Researcher: The target is the DUF2249 domain-containing protein from Gammaproteobacteria, and the binder is an antibody Fv, numbered sequentially along each chain.
Target sequence: MSRPGELCCDVQDLPAPEPMNEVLKALEQIQPGGYVRMMHRMEPGPLYGVLRDMGYEYQIQLQGEAPFELMIYHKGDELALQRLAQAYGDLER
Starting heavy and light chains: VH: EVQLVESGGGLVQPGGSLRLSCAASGFTIRDFAIHWVRQAPGKGLEWVASIYVETGRTYYADSVKGRFTISADTSKNTAYLQMNSLRAEDTAVYYCAREIFGTLDNYLAYWGQGTLVTVSS VL: DIQMTQSPSSLSASVGDRVTITCRASQSILDDLAWYQQKPGKAPKLLIYSASTLQSGVPSRFSGSRSGTDFTLTISSLQPEDFATYYCQQAGYNNVVTFGQGTKVEIK

Co-folded model of the target and the binder:
């Protein structure tokens, strides 16, 4: 079930380069207080620089529905952080 | 242009230690993963270790886990492979590599020319 | 861990021949497979990623395909510069990288 502000972006079964493309599309859709939950097969190395350059931050979950989950939100979005904490507790970077 | 240059290879006795360097230019290593891949003489390619520099997360092949440590220094744009408790089977050319941009998979588009490590008594 | 079984381990061919190399994954890896070419004394060169996408600068005589867990590299008309060793690599799950054992293509 979706959580307040969460936009699920499950890219586990997509071939390259679709995981990158789908995450970027999802990020265009979130509103203040929203975050993208990216579900992927592995750590998305080249994504981190893109996120930093676009003003996003992230938190990591390693034991979710996917091997690697990245919760992505706008830097400074306090409501998104509050919603993430409510849904997932304290995640690690 | 993207370049990777390995250094630090040489002759070392079994049980010894050696540190390899992978100097990167043309890109910022913080934005990528850096991978070490080795090739023993006359043999195939074997992945050794990876570091995702932004997060500091590291991954190792079972054959080197506990003996090798991969690290990075973003101020020098350089990754390292610390190799301890070296064995004869660690003799190989060691390459560092970086994945292609635009995918989120480890398609290794950029490679150094390699540095030879020889473990022999 | 995912195992990549490559065959044949070597083959002899003549210029102009159609050459086919196969690689089998021990479980589904979708299209997360790359092919590399390596010449003696040189680093590997990425040829194909995502099973069938040619890397920039790679001649069109190279192609890749997938059927289930079986992957094929094809050289439609072998050229003198294609005598080399070829490796498949899975690039996917759990941040583990696995190469096949290699296929050496030699001049007949």
């Amino acid at each position: 079930m979706s959580r307040p502000g969460e936009l699920c972006c499950d890219v586990q079964d997509l071939p390259a380069p679709e995981p990158m493309n789908e995450v970027l599309k999802a990020l265009e859709q979130i509103q203040p207080g929203g975050y993208v939950r990216m579900m992927h097969r592995m750590e998305p190395g080249p994504l981190y620089g893109v996120l930093r350059d676009m003003g996003y931050e992230y938190q990591i979950q390693l034991q979710g529905e996917a091997p690697f989950e990245l919760m992505i939100y706008h830097k400074g979005d306090e409501l998104a952080l509050q919603r993430l904490a409510q849904a997932y507790g304290d995640l690690e970077r | 242009e993207v370049q990777l240059v390995e250094s630090g290879g040489g002759l070392v006795q079994p049980g010894g230690s050696l540190r390899l360097s992978c100097a990167a230019s043309g890109f910022t290593i913080r934005d990528f993963a850096i991978h070490w891949v080795r090739q023993a003489p006359g043999k195939g390619l074997e992945w050794v270790a990876s570091i995702y520099v932004e997060t500091g997360r590291t991954y190792y092949a079972d054959s080197v886990k506990g003996r090798f440590t991969i690290s990075a220094d973003t101020s020098k744009n350089t990754a390292y492979l610390q190799m301890n408790s070296l064995r004869a089977e660690d003799t190989a050319v060691y390459y560092c590599a970086r994945e292609i941009f635009g995918t989120l998979d480890n398609y290794l588009a950029y490679w150094g020319q390699g540095t030879l490590v020889t473990v022999s008594s | 861990d995912i195992q990549m079984t490559q065959s044949p381990s070597s083959l002899s061919a003549s210029v102009g021949d159609r050459v086919t190399i196969t690689c089998r994954a021990s479980q589904s890896i979708l299209d997360d497979l790359a092919w590399y070419q390596q010449k003696p004394g040189k680093a590997p060169k990425l040829l194909i990623y995502s099973a069938s996408t040619l890397q920039s600068g790679v001649p069109s005589r190279f192609s890749g395909s997938r059927s289930g867990t079986d992957f094929t590299l094809t050289i439609s008309s072998l050229q003198p510069e294609d005598f080399a060793t070829y490796y498949c690599q899975q690039a996917g799950y759990n941040n583990v990288v696995t190469f096949g054992q290699g296929t050496k293509v030699e001049i007949k």
Every structure and every effect we discuss is the computed output of a structure prediction model, and no experiment has confirmed any of it. The first mutant carries three heavy-chain swaps: F32L in CDR-H1, and E54K and Y59L in CDR-H2. How well does it bind?

Modeller: Probably far less well than before, so the starting design remains the working design. There, heavy E54 forms a salt bridge with target R52, hydrogen-bonds to target Y58 and packs against target Y48. Heavy Y59 hydrogen-bonds to target E43, while heavy F32 only grazes target P46. The model finds no reliable pose for the mutant. A likely contributor is E54K, which points a positive charge at an arginine.

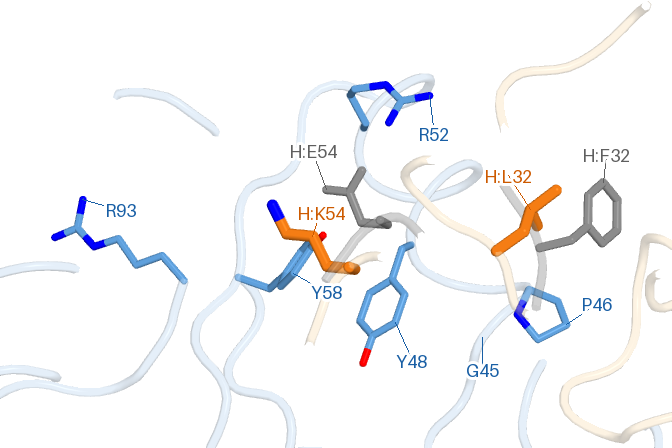
Heavy E54K and F32L near target G45, P46, Y48, R52, Y58 and R93, with old side chains gray, new ones orange and the target blue. Each close-up shows one of several predicted models, with close polar atoms joined by dashes; the description keeps to bonds found in a majority of the models.

Researcher: Next, heavy D31L in CDR-H1, heavy E99R and N106H in CDR-H3, and light D31S in CDR-L1. Characterise their effect on binding to the target.

Modeller: Strongly unfavourable: predicted binding suffers, and the working design stands. Heavy D31 was packing on target G49 and pairing its charge with target R52. Heavy E99 lay against target P46, heavy N106 against target M42, and light D31 only brushed target P15. Again no trustworthy pose emerges. Leucine can't replace the charge pairing at heavy 31, which may be part of the problem.

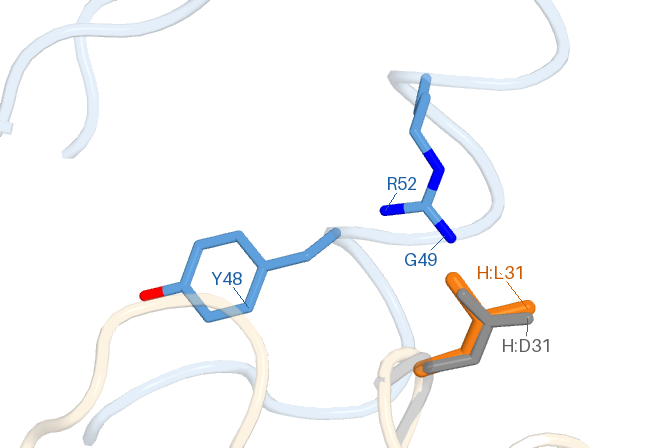
Heavy D31L laid onto the earlier design's pose, near target Y48, G49 and R52.

Researcher: Now heavy L104I in CDR-H3, with light Y93L and N95L in CDR-L3. Describe the consequence for binding.

Modeller: Decline, and a large one by prediction; the working design is unchanged. Heavy L104 is the most buried-looking contact, touching target P19, M20, H40, P44, P46 and L47. Light Y93 packs on target R41. Light N95 packs on target M42 and E43 and hydrogen-bonds to the backbone of E43. A leucine at light 95 has no side-chain polar group to keep that bond, a plausible cost. With no dependable pose, the individual shares can't be separated.

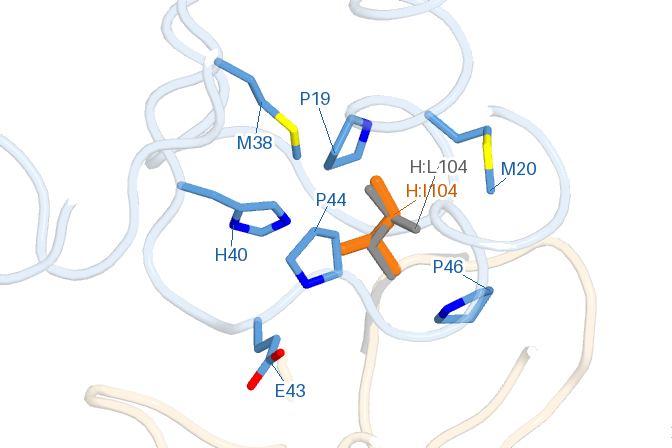
Heavy L104I near target P19, M20, M38, H40, E43, P44 and P46.

Researcher: Take heavy R30M in CDR-H1, heavy T55E in CDR-H2, heavy L104H in CDR-H3 and light L30V in CDR-L1. Where does that mutant stand relative to the working design?

Modeller: Far behind it, according to the model, so nothing is carried forward. Heavy R30 packs on target R52 despite the like charge, heavy T55 hydrogen-bonds to target E43 and packs on target Y48 and Y58, and light L30 packs on target D13. Heavy L104 has the broad contacts already described. The mutant's pose is unresolved. T55E probably hurts by setting one acid beside another, target E43.

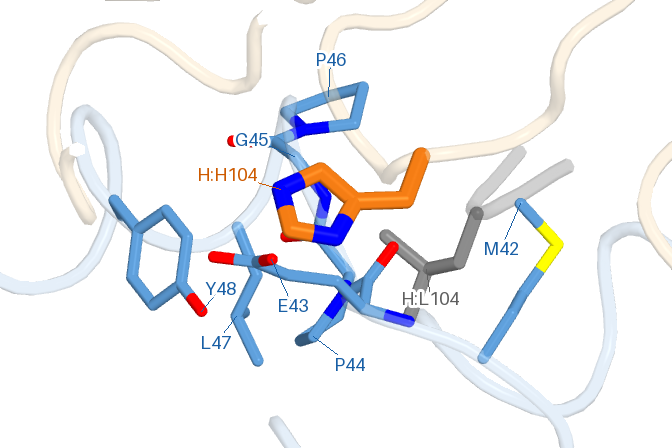
Heavy L104H laid onto the earlier design's pose, near target M42, E43, P44, G45, P46, L47 and Y48.

Researcher: With heavy R30K and D31N in CDR-H1 and light G92Y in CDR-L3, is the binding to the target going down?

Modeller: Yes, it is predicted to go down, though less drastically; the working design stays. This time the interface is resolved. Heavy K30 keeps the like charge near target R52 but loses the packing. Heavy N31 still packs on target G49, with a hydrogen bond to R52 replacing the salt bridge. Light Y92 gains packing on target R41 and a backbone hydrogen bond to it, yet light Y93 loses its own packing there, and heavy L104 loses target P46. Giving up the charge pairing at heavy 31 may outweigh the gain.

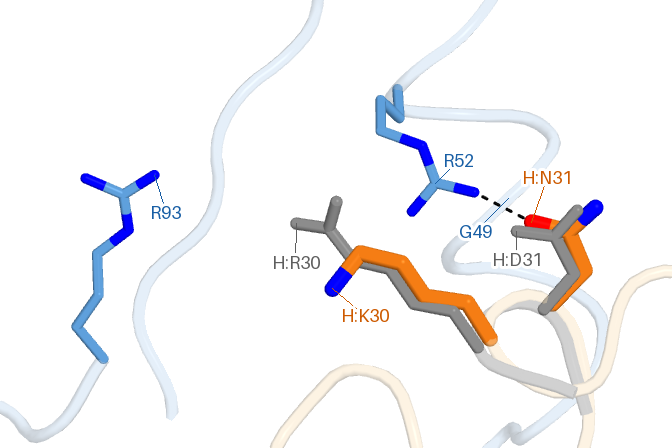
Heavy D31N and R30K near target G49, R52 and R93.

Researcher: Consider heavy D31R in CDR-H1 with heavy E54K and R57I in CDR-H2. How well does this one bind?

Modeller: Probably far less well than before, and the working design holds. Heavy D31 and E54 both form salt bridges with target R52, and heavy R57 packs on target E43 and I60. The model can't place the mutant with confidence. Turning two acids into bases opposite an arginine likely replaces attraction with repulsion.

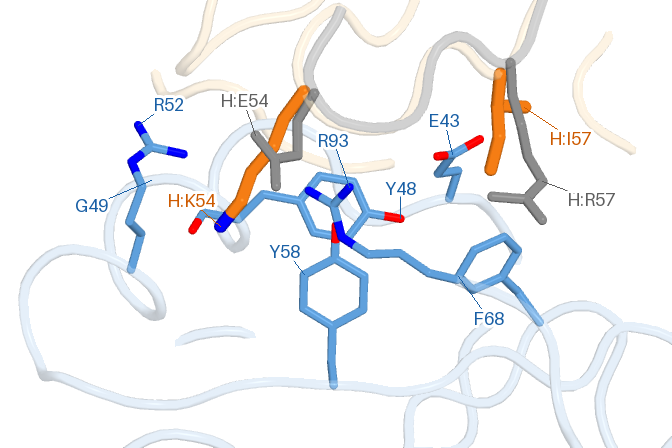
Heavy R57I and E54K laid onto the earlier design's pose, near target E43, Y48, G49, R52, Y58, F68 and R93.

Researcher: What if the charges trade places, with heavy R30E in CDR-H1 and heavy E54R in CDR-H2, plus light S50F in CDR-L2? Characterise the effect.

Modeller: Unfavourable again, with a large predicted loss; the working design is kept. An acid at heavy 30 might seem to suit target R52, but E54R removes the acid already paired with it. Light S50 also used its side chain to hydrogen-bond to the backbone of target A16, which phenylalanine can't do. No firm pose appears, so this lost polar pairing is only a probable part of the cause.

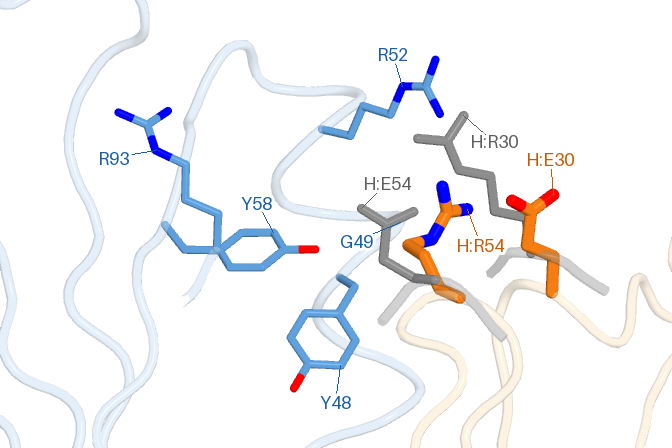
Heavy E54R and R30E near target Y48, G49, R52, Y58 and R93.

Researcher: Next come heavy E54H in CDR-H2, heavy G102W and L104Y in CDR-H3, and light Y93E in CDR-L3. A verdict on the consequence?

Modeller: Decline, again predicted to be large, and the working design remains. Heavy G102 only skims target P17 and M20, but heavy E54, heavy L104 and light Y93 all had real contacts, with R52, the proline-rich surface and R41 of the target respectively. The pose is lost. Histidine lacks glutamate's negative charge, so the pairing with R52 probably suffers.

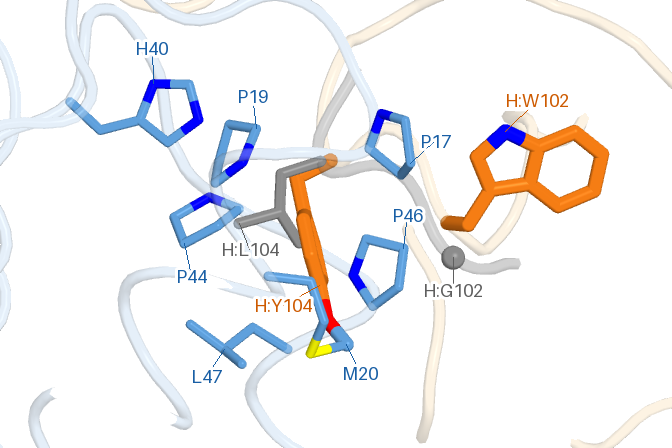
Heavy L104Y and G102W near target P17, P19, M20, H40, P44, P46 and L47.

Researcher: Heavy G102V and L104Y in CDR-H3, with light D31S in CDR-L1: where does this mutant stand against the working design?

Modeller: Well behind it by prediction, so the working design doesn't change. Heavy G102 and light D31 make only glancing contacts, with target P17 and M20 and with target P15. Heavy L104 is the substantial one. Tyrosine is bulkier and more polar than leucine, so it may fit that greasy surface poorly, but without a settled pose that stays a guess.

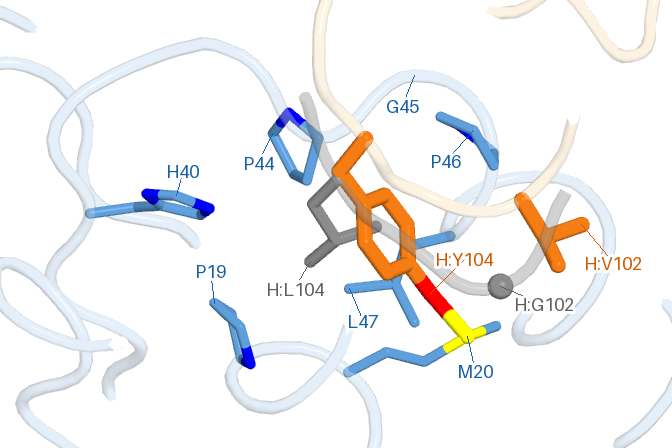
Heavy L104Y and G102V near target P19, M20, H40, P44, G45, P46 and L47.

Researcher: Now heavy D31N in CDR-H1, Y52S in CDR-H2 and G102L in CDR-H3. Does binding go down?

Modeller: Yes, the model expects it to go down, by a moderate step, and the working design stays. Heavy N31 again trades the R52 salt bridge for a hydrogen bond. Heavy Y52 packed on target E43 and G45; S52 hydrogen-bonds to E43 and packs on it, but loses G45. Heavy L102 adds only a faint touch on target P46. The smaller serine and the missing charge at 31 could both contribute.

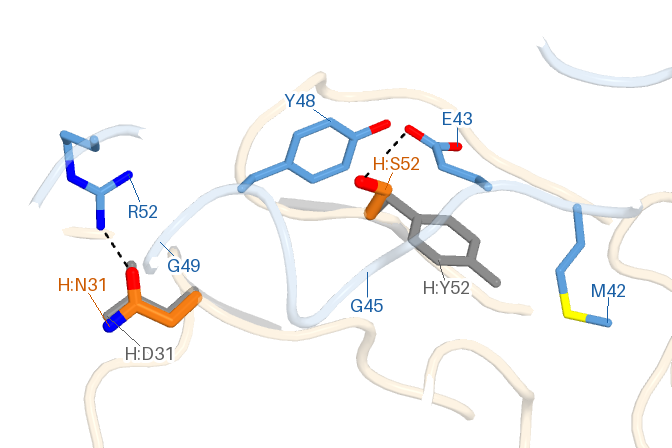
Heavy D31N and Y52S near target M42, E43, G45, Y48, G49 and R52.

Researcher: Try heavy A33S in CDR-H1, heavy Y52I in CDR-H2, light D31N in CDR-L1 and light N94G in CDR-L3. How well does it bind?

Modeller: Probably better than before, so all four swaps enter the working design. Heavy I52 keeps target E43 and G45 and adds Y48. Light N31 now packs on target P15 and hydrogen-bonds to the backbone of A16. Heavy S33 barely reaches G45, and light G94 gives up a backbone-to-backbone hydrogen bond with target R41. The added nonpolar contact at heavy 52 may help, but the four swaps aren't separated.

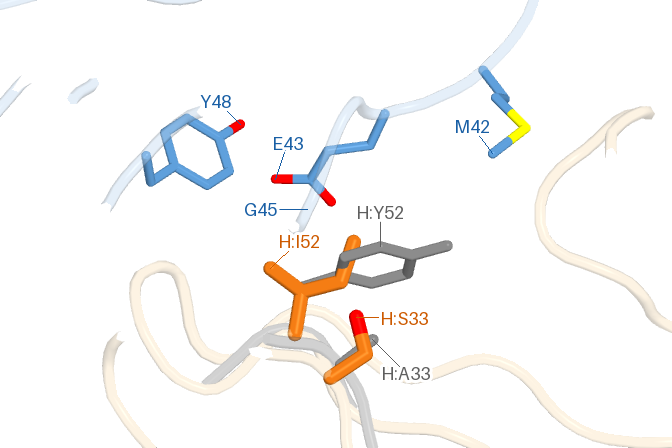
Heavy Y52I and A33S near target M42, E43, G45 and Y48.

Researcher: On that design, heavy R30D in CDR-H1, heavy L104N in CDR-H3 and light Y93I in CDR-L3. Characterise the effect.

Modeller: Unfavourable, with a large predicted drop; the four-swap design remains the working one. Heavy L104 was packing on target P19, M20, P44, P46 and L47, light Y93 on target R41, and heavy R30 on target R52. The model reaches no credible pose. Polar asparagine is probably a poor substitute for leucine against those largely nonpolar neighbours.

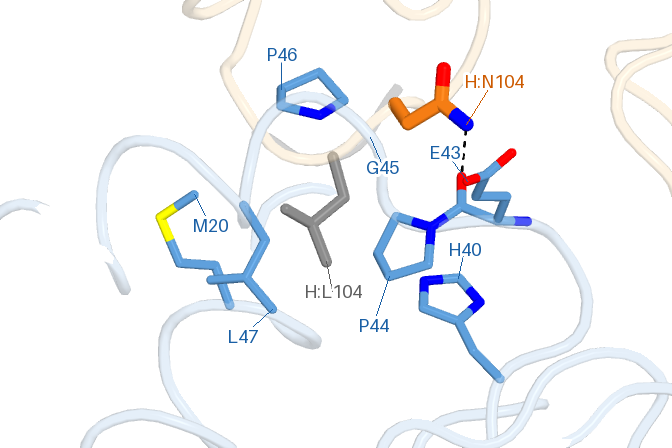
Heavy L104N near target M20, H40, E43, P44, G45, P46 and L47.

Researcher: Heavy T55V and R57N in CDR-H2, with light N95P in CDR-L3. The consequence?

Modeller: Decline, a large one by prediction, and the working design is retained. Here the contacts can be read. Heavy V55 keeps target Y48 and gains Y58, but drops the hydrogen bond to target E43. Heavy N57 swaps a salt bridge with E43 for a hydrogen bond. Light P95 loses every steady contact, including those with M42 and E43. Weaker polar pairing around E43 is the likely common thread.

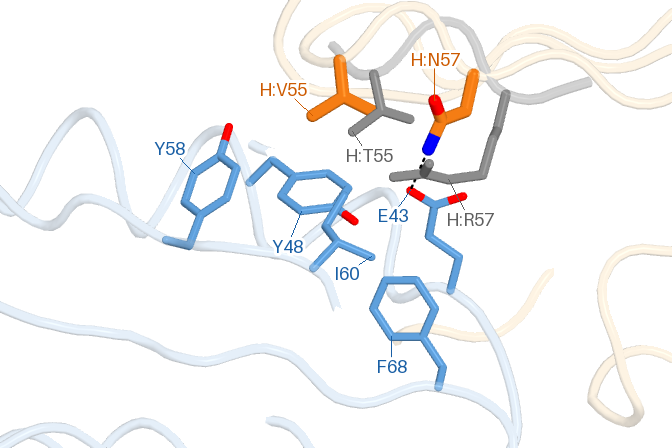
Heavy T55V and R57N near target E43, Y48, Y58, I60 and F68.

Researcher: Heavy V53G in CDR-H2, heavy G102N in CDR-H3 and light L30T in CDR-L1: where does this mutant stand?

Modeller: Ahead of the working design, by prediction, so it takes over. The swapped positions don't explain why. Heavy 53 has no steady contact before or after, heavy N102 grazes target P17 and M20 just as glycine did, and light T30 keeps target D13 while losing L14 and P15. Elsewhere, heavy L104 gains a backbone hydrogen bond to target H40, heavy N106 packs on M42 and light D32 packs on R41, though light N31 loses its packing on P15.

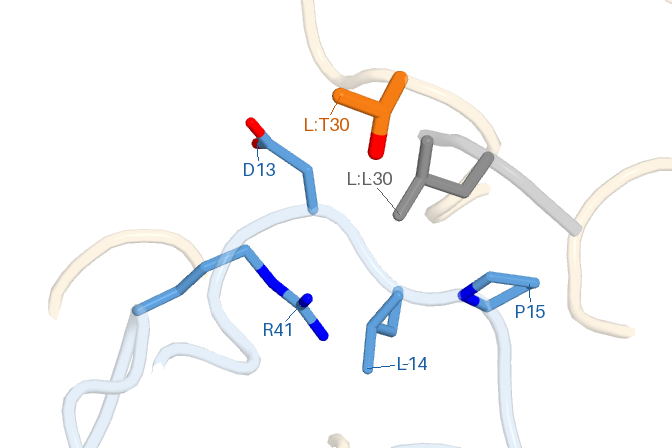
Light L30T near target D13, L14, P15 and R41.

Researcher: Then heavy G56S in CDR-H2, with heavy F101W and A109E in CDR-H3. Is the binding going down?

Modeller: No, it is predicted to go up instead, and these swaps are carried forward too. The contacts offer no clear reason. Heavy W101 gives up packing on target V50 for light touches on M20 and P46, while heavy 56 and 109 have no steady target contact either way.

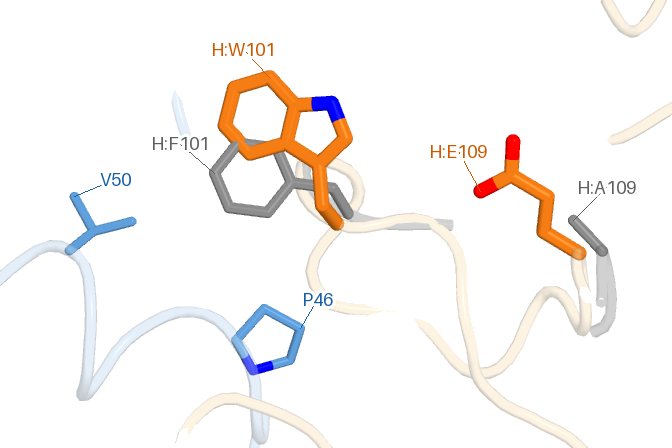
Heavy F101W and A109E near target P46 and V50.

Researcher: Which design ends up best?

Modeller: This last mutant, with all ten accumulated swaps. It is predicted to bind far better than the starting design.
Final heavy and light chains: VH: EVQLVESGGGLVQPGGSLRLSCAASGFTIRDFSIHWVRQAPGKGLEWVASIIGETSRTYYADSVKGRFTISADTSKNTAYLQMNSLRAEDTAVYYCAREIWNTLDNYLEYWGQGTLVTVSS VL: DIQMTQSPSSLSASVGDRVTITCRASQSITNDLAWYQQKPGKAPKLLIYSASTLQSGVPSRFSGSRSGTDFTLTISSLQPEDFATYYCQQAGYGNVVTFGQGTKVEIK

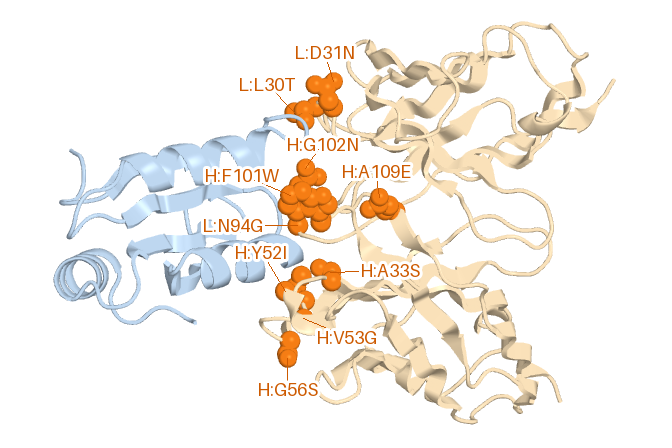
The whole final complex, target pale blue and binder pale orange, with side chains that differ from the start as orange spheres.

Researcher: So what does this target want from a binder?

Modeller: The predictions favor acids at heavy 31 and 54, facing target R52. Basic replacements at either position appear only in mutants with large predicted losses, and D31N only in milder declines. Removing the like charge at heavy 30 isn't a shown remedy: K, M, E and D there all come in declining mutants.

Heavy 104 favors leucine against the target's proline-rich, largely nonpolar surface; I, H, Y and N all accompany large predicted declines. Heavy 52 seems to suit isoleucine better than serine.

Around target E43, the predictions favor polar or basic partners: heavy T55, R57 and Y59, and light N95. Avoid an acid at heavy 55. For target R41, keep the acids at heavy 105 and light 32, which were never varied, and the aromatic ring at light 93, where L, E and I all fare badly in company. Light S50 is worth keeping for the A16 backbone.

Light 30 and heavy 101 and 102 look more adaptable, accepting T, W and N. Since every mutant combines swaps, all of these are leanings to test one at a time.